# Editing a nanobody against a Synergistota nucleotidyltransferase

The target is a nucleotidyltransferase from Synergistota: MISFDQYEWALERYGEMLDYWKEAEQNRQADRLVLEAAREALVRRFEYLVESAWKTCKRLLIETEGYSGEIGPKTLFRLAGGLGMLDAETWITFWDAHLGTSHDYSEEKSGALLHHAEALEKQASLLLDAMRLKLAAGAGDG

The starting nanobody, numbered sequentially along its chain: QVQLQESGGGLVQAGGSLRLSCAASGNIFSLKDMGWYRQAPGKEREFVAAIIPGGNTFYADSVKGRFTISRDNAKNTVYLQMNSLKPEDTAVYYCASLDDDYWGQGTQVTVSS

Here is the predicted structure of the unmutated complex.
């Protein structure tokens, strides 16, 4: 049985932190420590959402395509891309970015990671839709 | 370190067939997720087929029913049987170890009308 509940929660929590971070960055009175905490939380939720996408999509494809055995992350994204569920190059970019750490606070590295922040929210929402369609098609169309 | 070597490309008439081979060497114990990609001039590299442990296979919609991926673990070789070839299949075909990002140098397939 495939549930999207954990993925949907991860996406919702990511979106909330993204919105908060964007508003905090624009607030001239925002406490510097609050801004730093929001940035670090967003990076953490970015990482969690990307992991959740991989694991959820993997379980879905195992069920709907009848696979057995281990499927690695980049292989999973490439298979899902071949099925038209997502853009594999974009998701591999997110995957590689999430493997980086947020321990280096350089402005360049933080900015590079956060460059993907809005794209991830959009692409994760599109992937949720694609996974729902894939599950429904397996149940109804054979 | 893994080396992948493609072979079997060439010129073929539309409707014809080719069989590509991808031999793996180096530190290759139980290579897992293998696949084929292709790249036509001026286009992005695109997924063609994959084979994962247990023998499960994936195909791009454009090649389903025409192409078959298989493997021979004893020979550390992956194959792509390409039938009913179309001019649109003209590309450089790359073998890949998908999760590890090892890539071959490619073999040219040209399908003439």
């Amino acid at each position: 049985m495939i549930s999207f509940d954990q993925y949907e929660w991860a996406l919702e929590r990511y979106g909330e932190m993204l919105d908060y971070w964007k508003e905090a960055e624009q607030n001239r009175q925002a406490d510097r420590l609050v801004l730093e905490a929001a940035r670090e939380a967003l990076v953490r939720r970015f990482e969690y959402l990307v992991e959740s996408a991989w694991k959820t999509c993997k379980r879905l494809l195992i069920e709907t395509e009848g696979y057995s055995g281990e499927i690695g992350p980049k292989t999973l994204f490439r298979l899902a891309g071949g099925l038209g569920m997502l853009d594999a190059e974009t998701w591999i970019t997110f995957w590689d970015a999430h493997l980086g750490t947020s321990h280096d606070y350089s402005e360049e590295k933080s900015g590079a990671l956060l460059h993907h922040a809005e794209a991830l929210e959009k692409q994760a929402s599109l992937l949720l839709d694609a996974m729902r369609l894939k599950l429904a098609a397996g149940a109804g169309d054979g | 370190q893994v080396q992948l070597q493609e072979s079997g490309g060439g010129l073929v008439q539309a409707g014809g067939s080719l069989r590509l081979s991808c031999a793996a060497s180096g530190n290759i114990f139980s290579l897992k997720d293998m696949g084929w990609y292709r790249q036509a001039p001026g286009k992005e590299r695109e997924f063609v087929a994959a084979i994962i442990p247990g023998g499960n296979t994936f195909y791009a919609d454009s090649v389903k029913g025409r192409f078959t991926i298989s493997r021979d673990n004893a020979k550390n070789t992956v194959y792509l049987q390409m039938n009913s070839l179309k001019p649109e299949d003209t590309a450089v075909y790359y073998c890949a170890s998908l999760d590890d990002d090892y890539w071959g140098q490619g073999t040219q397939v040209t399908v003439s009308s």

All structures and binding effects here are model predictions, and experiments might show something different.

## 1. D101E

The binder's D101, in CDR3, forms salt bridges with the target's K74 and R78. Lengthening it to glutamate underperforms the starting design in silico, and the edit is dropped. The variant has no reliable pose, so contacts cannot tell us why the same charge on a longer arm does worse.

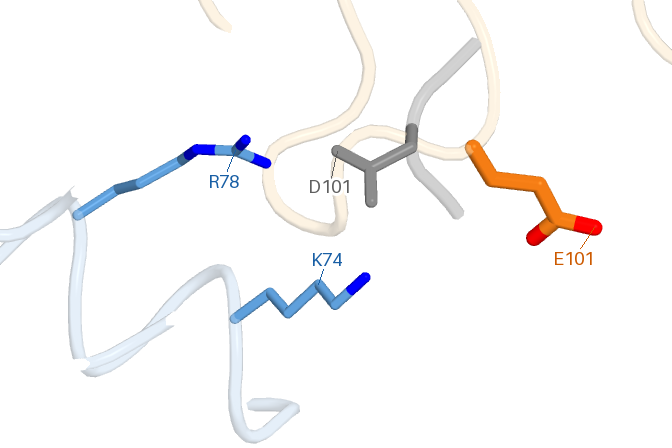
D101E laid onto the earlier pose, with the old side chain gray, the new one orange, and target residues K74 and R78 blue. Only one of the repeated predictions is pictured each time, with dashes for its possible hydrogen bonds; the description keeps to bonds found in a majority of the models.

## 2. N56W/D99E

In CDR2, N56 rests on target Y67 and hydrogen-bonds to the G66 backbone. In CDR3, D99 touches target G72 and hydrogen-bonds to the backbone of K74 and T75.

Together the edits outperform the start in silico, making this the current lead. W56 lies against G66 and Y67, although binder F58 loses Y67. E99 keeps the aspartate's contacts, adding packing against K74 and further hydrogen bonding to T75. A carboxylate suits the exposed backbone amides at the start of a helix, and glutamate may reach them more comfortably, but either edit could account for the gain.

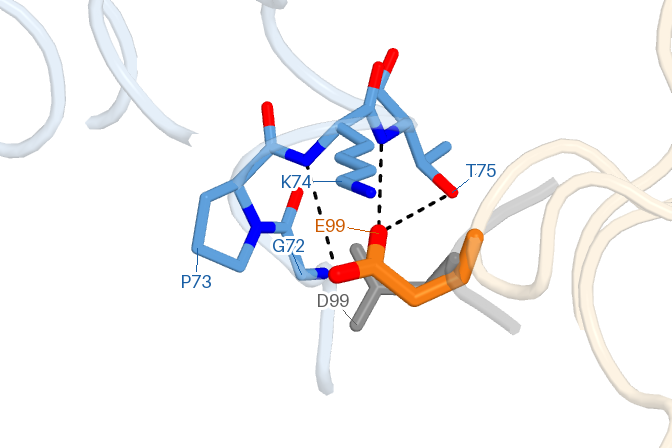
D99E beside target residues G72, P73, K74 and T75.

## 3. F58L

The CDR2 residue F58 now leans on target L79. Leucine here outperforms the current lead in silico and is carried forward. It contacts target L83 as well as L79, while binder W56 trades its G66 contact for a hydrogen bond to the target's E65 backbone, and binder I52 leaves Y67. The smaller, nonplanar side chain probably fits this hydrophobic helix face better.

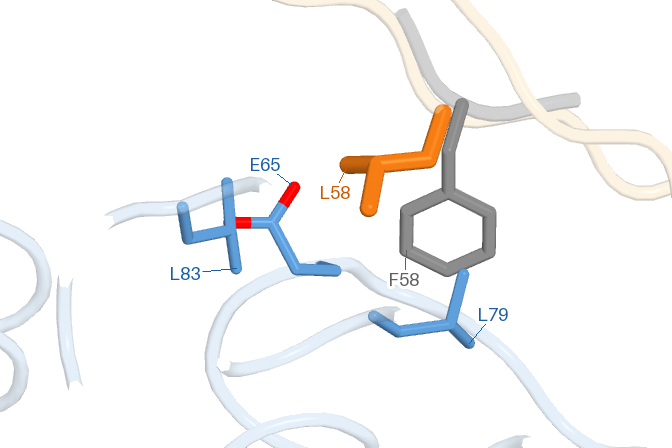
F58L with target residues E65, L79 and L83.

## 4. D101E

In the current lead, binder D101 lies against target R78 and forms a salt bridge with it. Glutamate again underperforms in silico, so aspartate stays. E101 makes the same contacts, and binder I52 even regains target Y67, which leaves the loss unexplained.

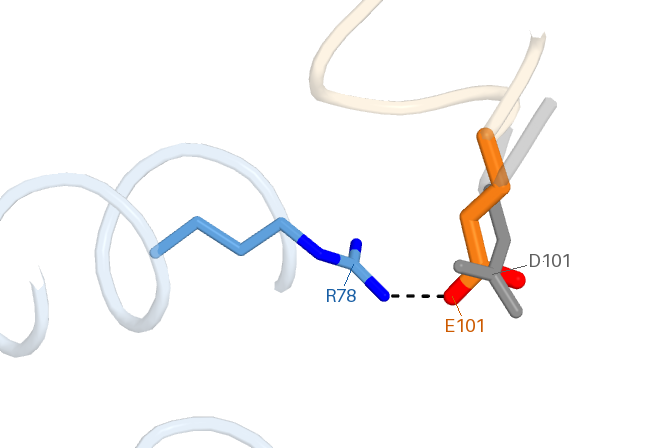
D101E next to target R78.

## 5. L98K/D101E

The CDR3 residue L98 sits against target T75 and R78, with its backbone hydrogen-bonded to R78, the arginine that also pairs with binder D101. This variant underperforms by a wide margin in silico and is discarded.

No dependable pose emerges. A lysine so near K74 and R78 could be repelled, but D101E has already been costly alone, so the blame cannot go entirely to L98K.

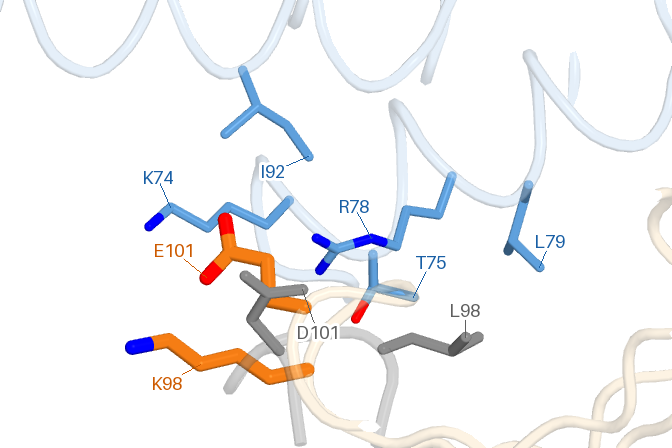
L98K/D101E laid onto the earlier pose, near target K74, T75, R78, L79 and I92.

## 6. L58Y

Tyrosine replaces the binder leucine that touches target L79 and L83. In silico it underperforms heavily, and L58 is retained. Y58 keeps L79 but contacts Y67 in place of L83, and binder W56 loses its hydrogen bond to E65. New packing by binder F47, I52 and W56 does not compensate. Taken with the phenylalanine result, this suggests that an aromatic ring fits here less well than leucine.

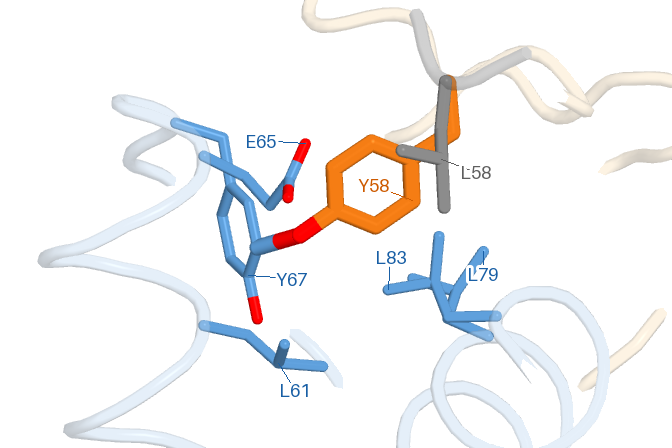
L58Y among target residues L61, E65, Y67, L79 and L83.

## 7. W56M/L58I

Binder W56 spans target E65, Y67 and L79 and hydrogen-bonds to the E65 backbone, while binder L58 covers L79 and L83. The pair of edits greatly underperforms the current lead in silico, and neither is kept.

M56 touches only G66 and Y67, without the hydrogen bond. I58 holds both target leucines and adds Y67. The cost may lie in the lost indole contacts or in isoleucine's branching near the backbone, and this variant cannot separate them.

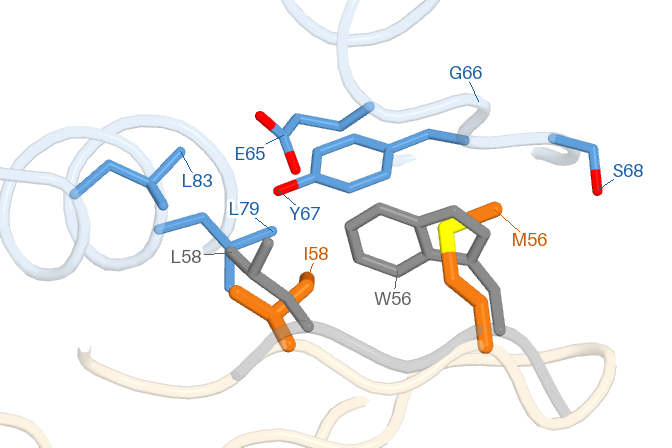
W56M/L58I with target E65, G66, Y67, S68, L79 and L83.

## 8. W56I

Here binder W56, with its contacts to target E65, Y67 and L79, is edited alone. Isoleucine underperforms in silico and is set aside. It reaches only Y67, although binder I52 picks up target Y67 and I71. A branched, purely hydrophobic side chain may be a poor partner for the exposed backbone of this target loop.

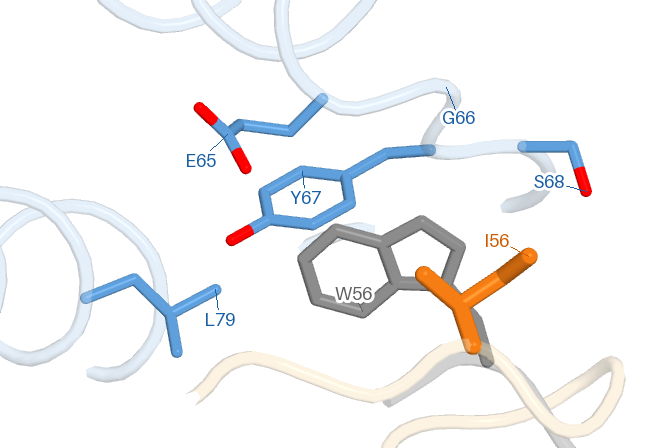
W56I beside target E65, G66, Y67, S68 and L79.

## 9. E99M/D101N

These edits neutralize two CDR3 acids: E99, which hydrogen-bonds to target K74 and T75, and D101, which pairs with target R78. The result underperforms in silico, so both acids remain.

M99 only grazes K74, T75 and R78, and N101 hardly reaches R78. Binder W56 also loses its hydrogen bond to E65. This basic patch seems to favor carboxylates, though we cannot say which matters more.

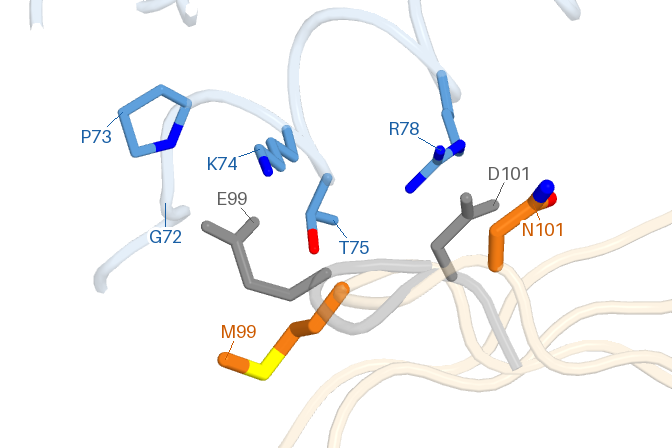
E99M/D101N with target G72, P73, K74, T75 and R78.

## 10. L98I

Binder L98, lying on target T75 and R78, is exchanged for its isomer. The variant underperforms in silico, and the current lead stands. I98 preserves the packing and the backbone hydrogen bond to R78, and binder F47 and W56 gain contacts, so the interface offers no clear explanation. Branching at the beta carbon might strain CDR3.

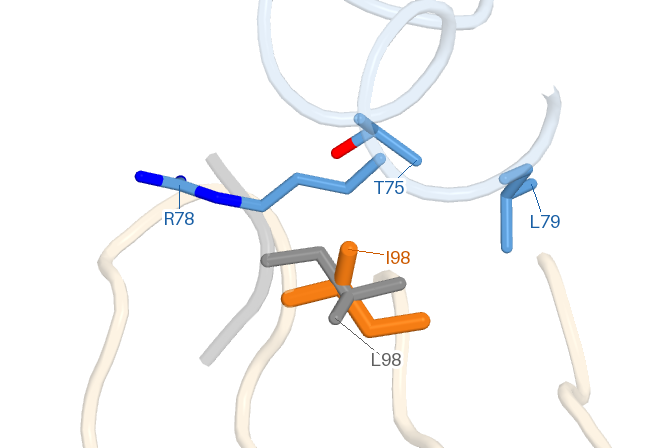
L98I against target T75, R78 and L79.

## 11. D33Y/E99T

Both D33 in CDR1 and E99 in CDR3 hydrogen-bond to target T75, and E99 also engages G72 and K74. Replacing them together underperforms severely in silico, and the edits are dropped.

The variant cannot be placed on the target with confidence. Plausibly tyrosine crowds T75 while threonine is too short to replace the glutamate, but neither effect is isolated.

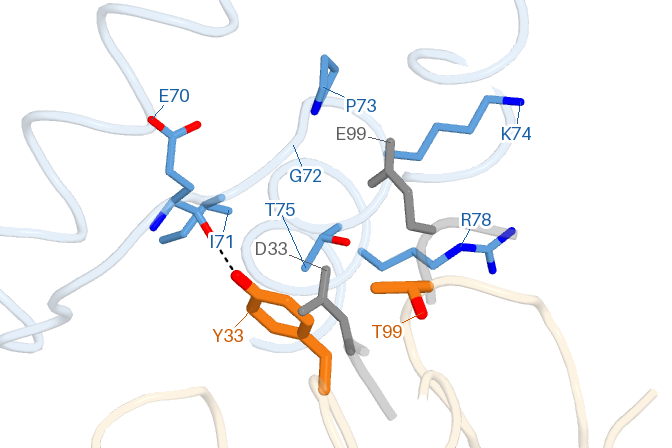
D33Y/E99T laid onto the earlier pose, with target residues E70 through T75 and R78.

## 12. P53K/L98F

P53 in CDR2 has no stable contact with the target, whereas binder L98 rests on target T75 and R78. This combination outperforms in silico and becomes the current lead.

F98 keeps the leucine's contacts, and K53 finds no steady partner here. Binder W56 exchanges its E65 hydrogen bond for contact with G66, and the backbone of binder E99 lets go of T75. The ring may cover the arginine more fully, or lysine may help through its charge or by relaxing CDR2. The contacts do not settle it.

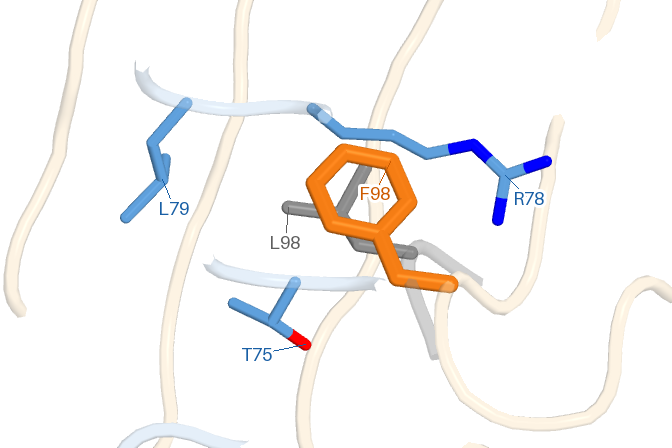
L98F with target T75, R78 and L79.

## 13. W56S

Binder W56 now touches just G66 and Y67 on the target. The much smaller serine outperforms it in silico, giving a new current lead. S56 touches only Y67, while binder E99 gains a hydrogen bond to the target's G72 backbone.

Bulk is evidently not required here. Isoleucine made the same Y67 contact and fared worse, so a small polar group may suit this loop better. That comparison is imperfect, because isoleucine replaced a tryptophan that still hydrogen-bonded to E65.

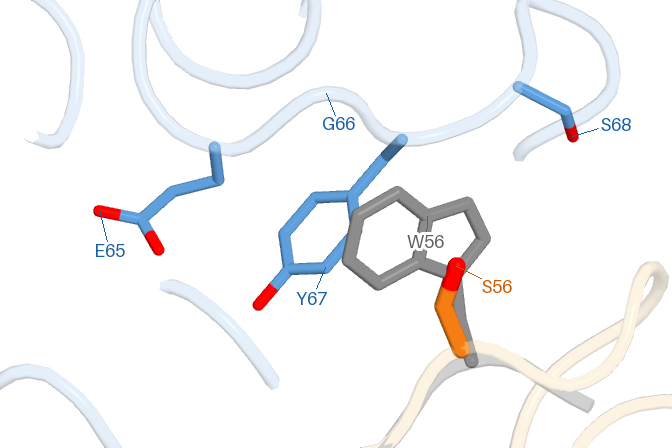
W56S beside target E65, G66, Y67 and S68.

## 14. D101E

Binder D101 now forms salt bridges with target K74 and R78, close to the like charge of target D96. Glutamate performs about the same in silico and is not adopted.

E101 keeps the R78 salt bridge and touches K74 and I92, but loses the K74 salt bridge and approaches target E89. Binder R45 pairs with E89, while binder E99 loses its hydrogen bond to G72. These gains and losses may simply cancel.

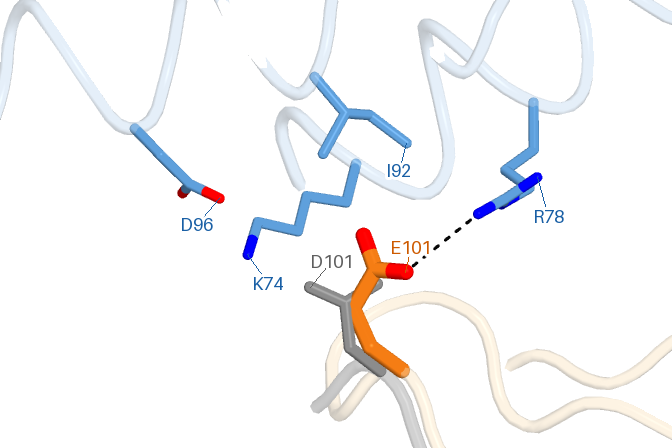
D101E among target K74, R78, I92 and D96.

## 15. G55D/D101E

G55 in CDR2 makes no lasting target contact, and binder D101 pairs with target K74 and R78. In silico the variant is roughly level with the current lead, which stays. D55 also finds no partner, and E101 retains the salt bridges, consistent with little changing at the interface.

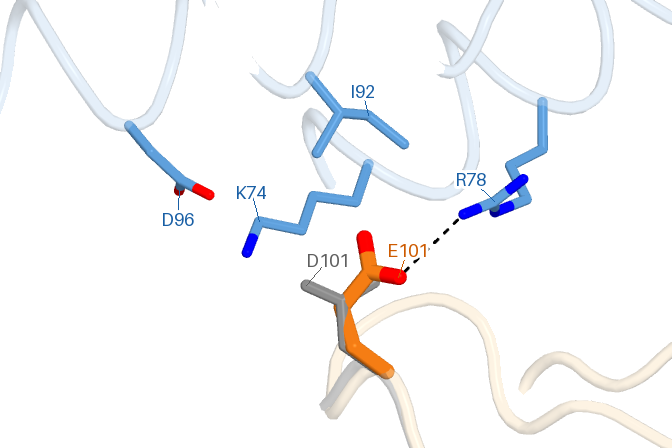
The D101E edit of this variant, with target K74, R78, I92 and D96.

## The final design and what the target favors

The best design is variant 13, which carries P53K/N56S/F58L/L98F/D99E and far outperforms the start in silico, with a confidently predicted interface.

Its sequence: QVQLQESGGGLVQAGGSLRLSCAASGNIFSLKDMGWYRQAPGKEREFVAAIIKGGSTLYADSVKGRFTISRDNAKNTVYLQMNSLKPEDTAVYYCASFEDDYWGQGTQVTVSS

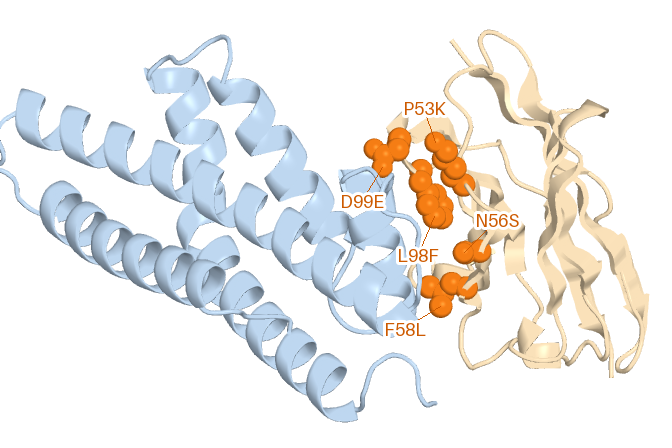
The whole final complex, with the target pale blue, the binder pale orange, and side chains that differ from the start as orange spheres.

The predictions favor acidic binder residues around the target's K74, T75 and R78. D33 hydrogen-bonds to T75, E99 engages the backbone where that helix begins, and D101 pairs with K74 and R78. Glutamate at 101 is at best neutral. Alongside these acids, binder position 98 suits a hydrophobic side chain on T75 and R78, either leucine or the phenylalanine that arrived together with K53.

On the target's L79, G82 and L83 surface, the models prefer leucine at binder position 58, supported by binder F47 on G82 and I52 on Y67 and L79. Serine suffices at binder position 56, beside Y67. Binder K53 forms a salt bridge with target E70 in the final model, though its contribution is never tested alone.

The predictions argue against aromatic rings at 58 and isoleucine at 56 or 98. On the weaker evidence of paired edits, they also disfavor lysine at 98 and removing the acids at 33, 99 and 101.